Engineer: The target is the regulatory protein RecX from Actinomycetes.

Target sequence: MPPAELPPEERYKKAKEICFDLLAVRARTQEELRQALRRKGFDEETSETLLGKLDRAGLVNDAEFAELWVKSRHTTQGLSRTALMAELRRKGVDDEVAAQAAGEVDRESEEQMARELVRKRLGSLGNVDEQTALRRLLGFLARKGYPQGLAYTVIKEELREYGAESTLLDDAVID

Starting binder: MKVSKYELLRQQQELEEQRDALEFYEEFGVGSAEDLIEAAAAAEGLNIDDLTPEQTAEIIRQLKAAIDKQLAEIEKQL

Predicted complex (target, then binder):
């Protein structure tokens, strides 16, 4: 039965059940819940009344969602701050809230993550020439959202260190 | 043994998250779906670093179709 055909009391109860089912599995942004209710045919007044109550009860909090999202995705997938902000924007998080959450990943931590990603990827590139390695590593960091300038600097430094480490090890064994 | 409502909702959430990440990646070429795409490419003997845009789009299309089929099956059980 479409929500508009229900008594107002039953309509609100159904909307609440939908939101609680979604929240039982994971945190949601206000926009995610709003869109879920819209897809089910609920009117804007019912939806905004419920979302306001959920916000006041602390059951929906976009800032908390953003902080958890940033920590999880940066740690597990190495996404750059720029990529994280774009993902949060798609989920309906306000730009200022998203920027503050992404700011928990400072520039030095972001640069260090890029270096760790390159080091891991170097181990799996196989025996390729420098131009091919550079192209593949630039594409890899671009897919993580790192700016081209930072990516290029990091990759050149890591390729130099990778070669130097191999040379130093060989020299040590010989002598 | 019957799958609980909670487990169905959890499976639905995971699939929806994967689908959204694939749509984001399709539009922007970056994001959380890279691991899914890389695994799918590897299953076909392809390296993600060497994919053409056309190959990437086809992989994403196939992944979304499989997800949509699974989501439809979960919805029947809910």
């Amino acid at each position: 039965m479409p929500p508009a055909e229900l008594p107002p009391e039953e309509r609100y109860k159904k909307a609440k059940e939908i939101c609680f089912d979604l929240l039982a599995v994971r945190a949601r942004t206000q926009e995610e819940l709003r869109q879920a209710l819209r897809r089910k045919g609920f009117d804007e007044e019912t939806s905004e009344t419920l979302l306001g109550k959920l916000d006041r009860a602390g059951l929906v909090n976009d800032a908390e969602f953003a902080e958890l999202w940033v920590k999880s995705r940066h740690t597990t997938q190495g996404l750059s701050r720029t990529a994280l902000m774009a993902e949060l924007r798609r989920k309906g998080v306000d730009d200022e809230v998203a920027a503050q959450a992404a700011g928990e990943v400072d520039r030095e931590s972001e640069e260090q993550m890029a270096r760790e990603l390159v080091r891991k990827r170097l181990g799996s590139l196989g025996n390729v020439d420098e131009q091919t390695a550079l192209r593949r590593l630039l594409g890899f960091l671009a897919r993580k959202g790192y700016p081209q300038g930072l990516a290029y600097t990091v990759i050149k430094e890591e390729l130099r260190e990778y070669g130097a480490e191999s040379t130093l090890l060989d020299d040590a064994v010989i002598d | 043994m019957k799958v609980s409502k909670y487990e169905l909702l959890r499976q639905q959430q995971e699939l929806e998250e994967q689908r959204d990440a694939l749509e984001f990646y399709e539009e922007f070429g970056v994001g959380s779906a890279e691991d899914l795409i890389e695994a799918a490419a590897a299953a076909e003997g392809l390296n993600i670093d060497d994919l053409t845009p056309e190959q990437t789009a086809e992989i994403i299309r196939q992944l979304k179709a499989a997800i949509d089929k699974q989501l439809a099956e979960i919805e029947k059980q809910l």

Analyst: All structures and binding changes here are computed predictions, with no measurement to confirm them.

Engineer: What does E17V+F24W+E27S do in the binder's first helix?

Analyst: Computed binding goes down, and the variant has no reliable placement on the target. Originally, E17 forms a salt bridge with the target's R73, F24 rests against its A86, E87 and R90, and E27 grazes R90. Lost charge or tryptophan's bulk could be responsible. The starting design remains the baseline.

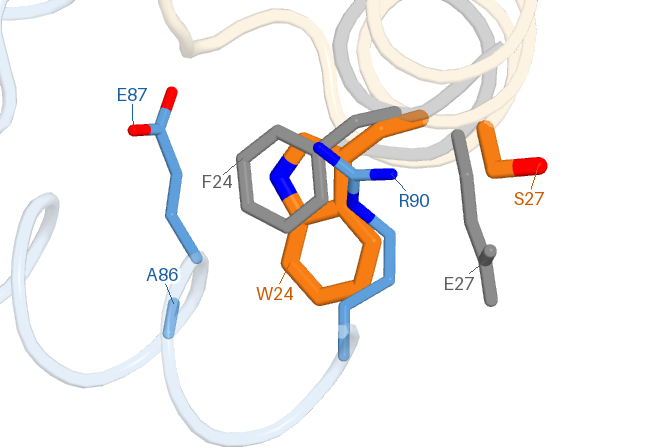
F24W and E27S near target A86, E87 and R90, with old side chains gray, new ones orange and target residues blue. These views use one predicted model apiece and draw its polar contacts as dashes; the text counts only contacts that most of the models share.

Engineer: What about A21S+E34M, in the first and second helices?

Analyst: It comes out ahead in the prediction and becomes the baseline. Binder position 21 has no stable contact either way. M34 gives up glutamate's salt bridges with the target's R143 and K144 but lies against both and F140, while binder D35 takes over the pairing with K144. Methionine plausibly suits that ring and those long hydrocarbon stems, though neither swap is isolated.

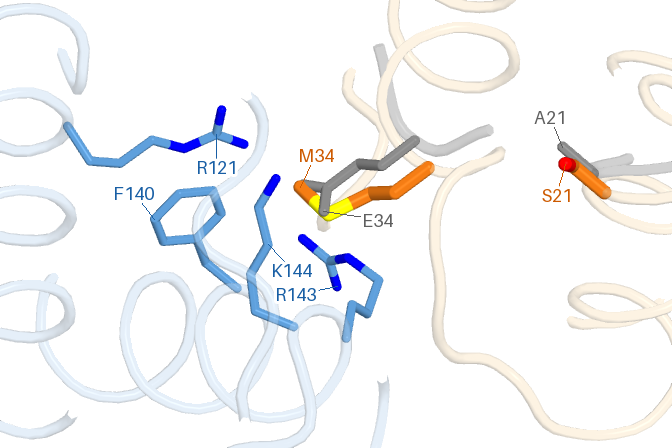
E34M and A21S, with target R121, F140, R143 and K144.

Engineer: And E17Y alone?

Analyst: That is expected to be a weaker binder, so it is dropped. Here E17 bridges to the target's R26, R73 and K91. Tyrosine still touches W69 and hydrogen-bonds to R73, but a neutral ring probably cannot replace an acid among so many positive charges.

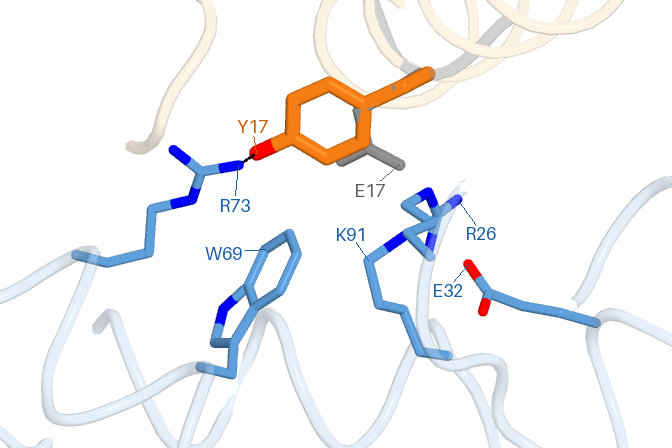
E17Y among target R26, W69, R73 and K91.

Engineer: How does G31S+E75Q fare?

Analyst: Computed binding falls sharply, and the baseline stands. Loop position 31 keeps its backbone hydrogen bond to the target's R143, and position 75, in the third helix, still only brushes K40. Neighboring binder S32 loses a backbone hydrogen bond to target E87. The loop may need glycine's flexibility, but the two swaps cannot be separated.

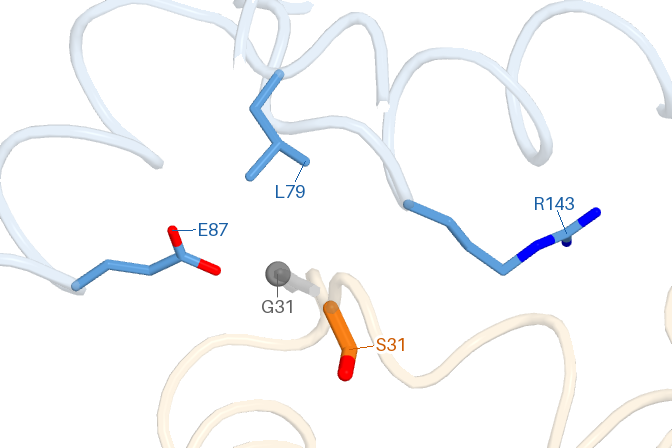
G31S near target L79, E87 and R143.

Engineer: What happens with D50F, in the loop after the second helix?

Analyst: It comes out behind in the prediction and is discarded. Aspartate pairs with the target's R135 and R136, whereas phenylalanine only leans on R136. Binder I48 and D49 each lose a contact too, suggesting that the charge helps seat this loop.

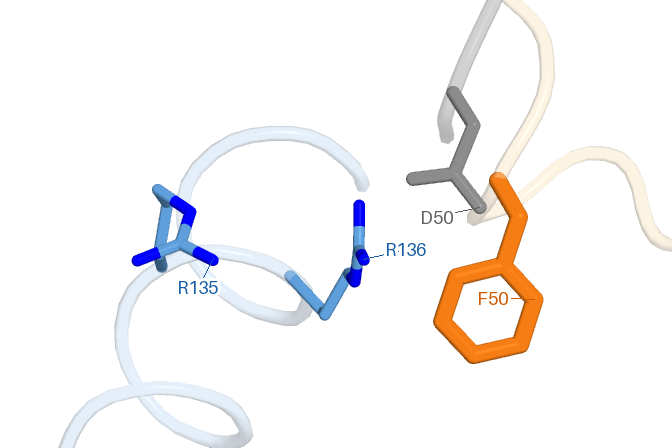
D50F beside target R135 and R136.

Engineer: And Y25E+I48V?

Analyst: The variant is expected to be a much weaker binder, with no dependable docking, and is set aside. Y25 in the first helix and I48 in the loop both lie against the target's R143. Shrinking them may remove support for that arginine or disturb the binder's fold.

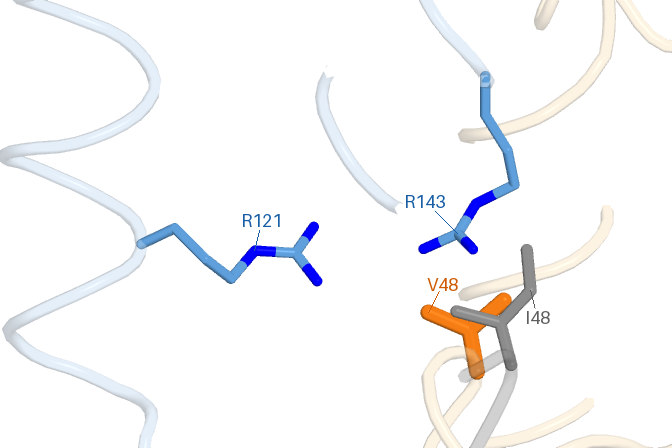
I48V near target R121 and R143.

Engineer: What does Q13M change in the first helix?

Analyst: Computed binding holds level, so Q13 stays. Glutamine touches the target's L22, V25 and R28 and hydrogen-bonds to R28. Methionine touches V25 and R26 instead, so that hydrogen bond appears dispensable.

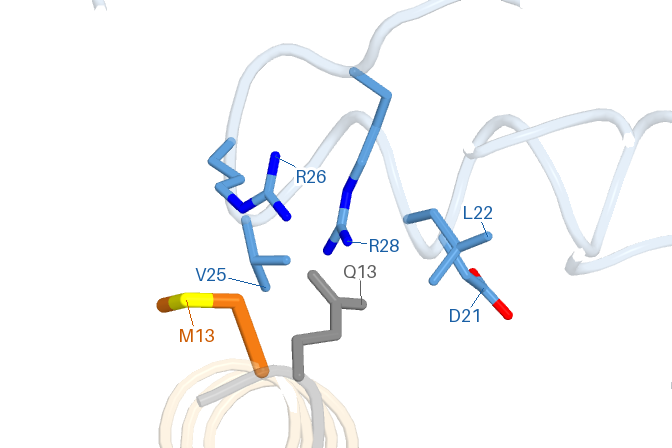
Q13M with target L22, V25, R26 and R28.

Engineer: How about R10M+E23Q+F24M, along the same helix?

Analyst: Computed binding goes up, and all three swaps enter the baseline. M10 keeps the contact with the target's V25, and M24 those with A86, E87 and R90. Q23 still touches R90 without a salt bridge, while binder E27 gains one. Removing an arginine may help against this basic target, or flexible methionine may fit better, but no single swap can be credited.

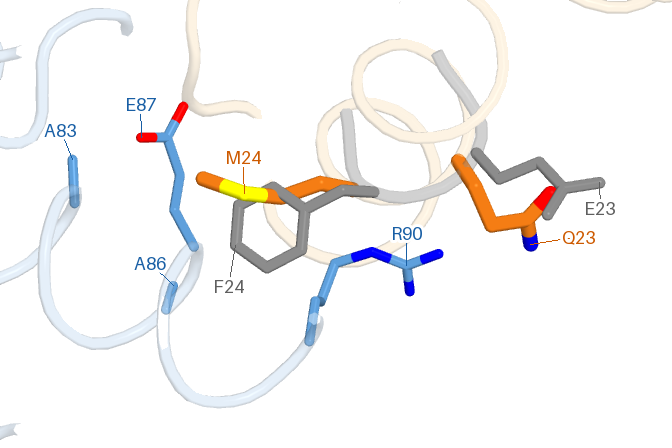
F24M and E23Q by target A83, A86, E87 and R90.

Engineer: And V30Y, in the loop between the first two helices?

Analyst: This is expected to be a stronger binder, and Y30 joins the baseline. Valine reaches only the target's R143, while tyrosine also covers T82, A83, A86 and G145. These small residues seem to leave room for a ring. Binder S32 also gains hydrogen bonds to target Q77 and E87.

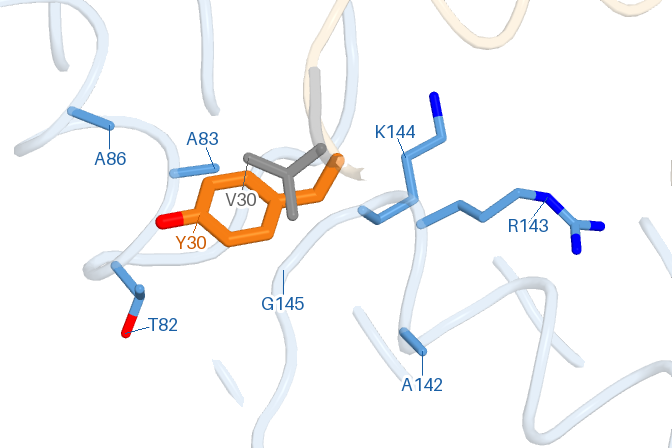
V30Y against target T82, A83, A86, R143 and G145.

Engineer: What comes of Q23F+Y30F+D50Y?

Analyst: The prediction is about even, so the baseline stays. F30 keeps tyrosine's contacts, suggesting the ring matters more than the hydroxyl. Position 23 skims the target's R90 either way. Y50 loses the bridges to R135 and R136, merely touching R136. Given D50F, a penalty might be masked here, but the contacts don't settle that.

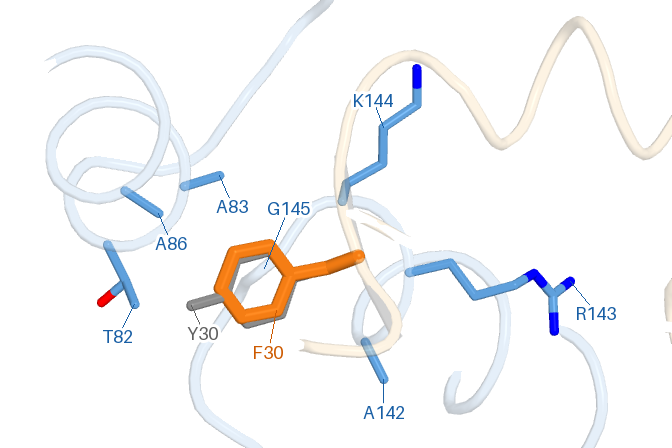
Y30F with target T82, A83, A86, R143 and G145.

Engineer: What if M34E restores the original glutamate?

Analyst: Computed binding is essentially unchanged, and M34 is kept. Glutamate loses the contact with the target's F140 but recovers salt bridges to R143 and K144. Either chemistry seems acceptable now, which cautions against crediting methionine alone for the earlier gain.

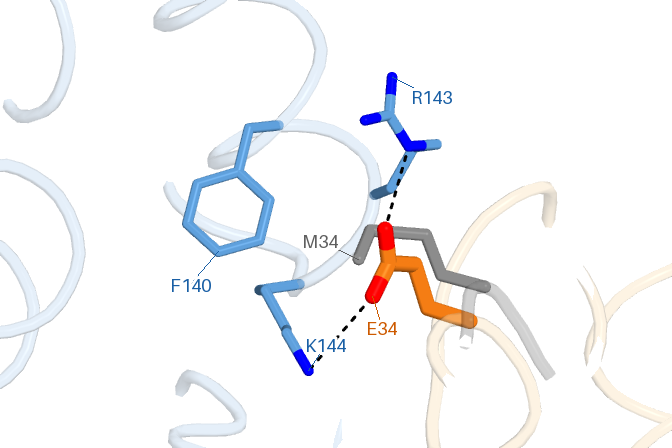
M34E beside target F140, R143 and K144.

Engineer: And Y30V+S32L?

Analyst: It comes out far behind in the prediction and is not kept. V30 retreats to the target's R143 alone, undoing a known predicted gain. At the start of the second helix, S32 hydrogen-bonds to the target's R73, Q77 and E87, while leucine just presses against the first two. Crowding that polar site probably adds to the loss.

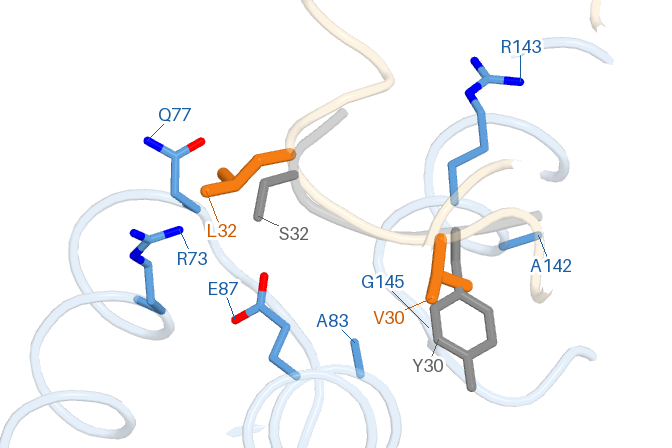
Y30V and S32L, with target R73, Q77, A83, E87 and R143.

Engineer: How does Q23E+E75D compare?

Analyst: It ties with the baseline in the prediction and is not adopted. E23 regains a salt bridge with the target's R90, while the shorter D75 loses the one E75 now makes with K40. These may cancel, or both may matter little.

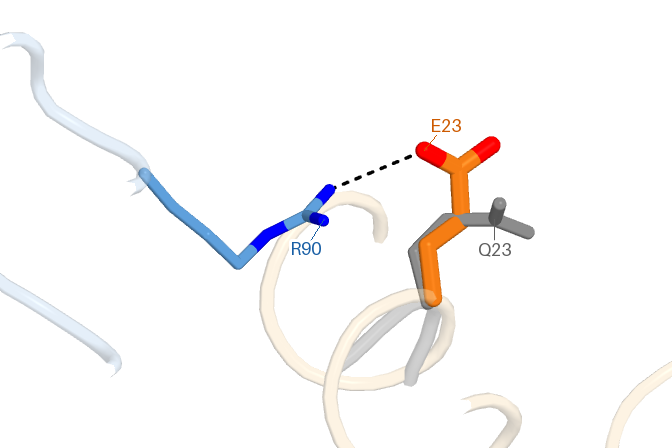
Q23E next to target R90.

Engineer: What about E17Y+M24F?

Analyst: Computed binding goes down, leaving the baseline in place. F24 touches the same target residues as methionine. Y17 lies against the target's R26 and W69 but lacks the bridges to R73 and K91, and binder S32 loses its hydrogen bonds to R73 and Q77. The earlier single swap points to position 17.

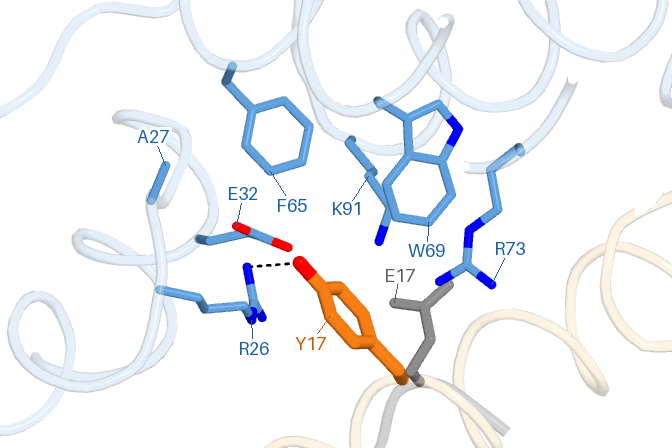
E17Y near target R26, W69, R73 and K91.

Engineer: And E17Y+Q23E?

Analyst: This pair is expected to be a weaker binder and is dropped. E23 bridges to the target's R90, and Y17 touches W69 and hydrogen-bonds to R73. That apparently fails to make up for E17's salt bridges and the same two lost S32 bonds.

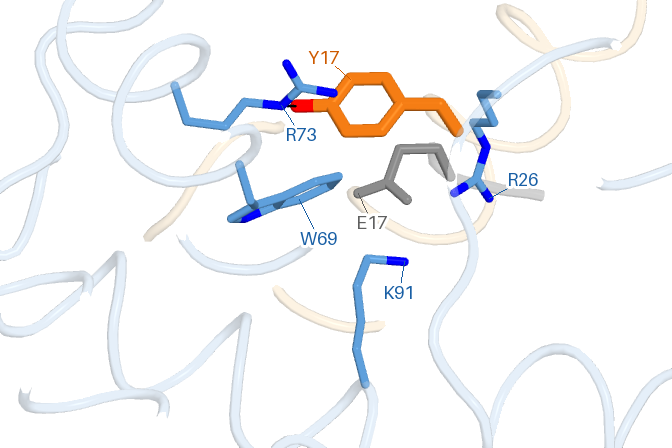
E17Y with target R26, W69, R73 and K91.

Engineer: What does E17Y do by itself on this baseline?

Analyst: It falls behind in the prediction, so E17 stays. Tyrosine keeps only the contact with the target's W69, losing R73 and K91. This swap alone is enough to lower computed binding, which supports a need for negative charge here.

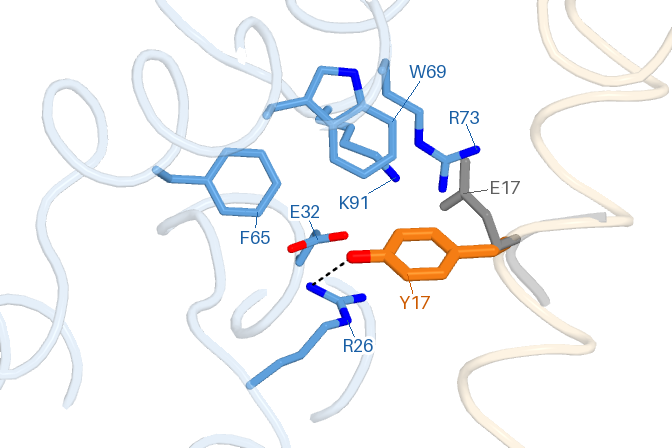
E17Y beside target W69, R73 and K91.

Engineer: How about M24F+E38P+D49E?

Analyst: Computed binding drops steeply, with no trustworthy bound arrangement, and the swaps are discarded. In the baseline, M24 meets the target's A86, E87 and R90, E38 bridges to R121, and loop residue D49 bridges to R136 and R143. Proline removes a charge and may break the second helix, while a longer acid could misalign the loop. Their shares are unknown.

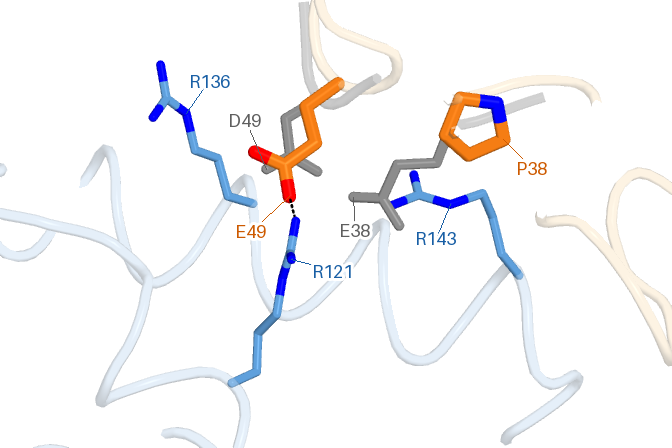
D49E and E38P near target R121, R136 and R143.

Engineer: Which design is best overall?

Analyst: The one carrying R10M+A21S+E23Q+F24M+V30Y+E34M. It comes out far ahead of the start in the prediction, with a confidently modelled interface.

Final binder: MKVSKYELLMQQQELEEQRDSLQMYEEFGYGSAMDLIEAAAAAEGLNIDDLTPEQTAEIIRQLKAAIDKQLAEIEKQL

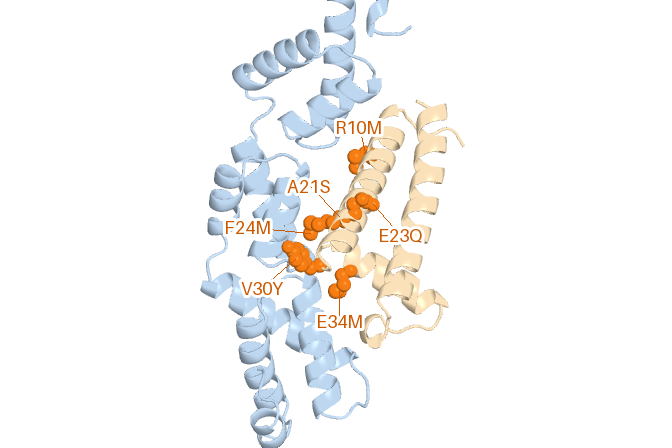
The whole final complex, with the target pale blue, the binder pale orange and side chains that differ from the start as orange spheres.

Engineer: What does this target want from a binder?

Analyst: The predictions favor acids facing its basic clusters, most clearly at binder position 17, against the target's R73 and K91, and less firmly at 50, against R135 and R136. They also favor an aromatic ring at binder position 30, covering target T82, A83, A86 and G145.

With evidence only from combined swaps, they favor keeping binder G31, a small hydrogen-bonding S32, Y25 and I48 against the target's R143, and acidic E38 and D49. Methionine fits at binder positions 10 and 24, while 13, 23 and 34 tolerate different chemistries.

The clearest things to avoid are trading the acid at 17 for a ring and shrinking the ring at 30. Bulk at 32 and proline in the second helix also look risky.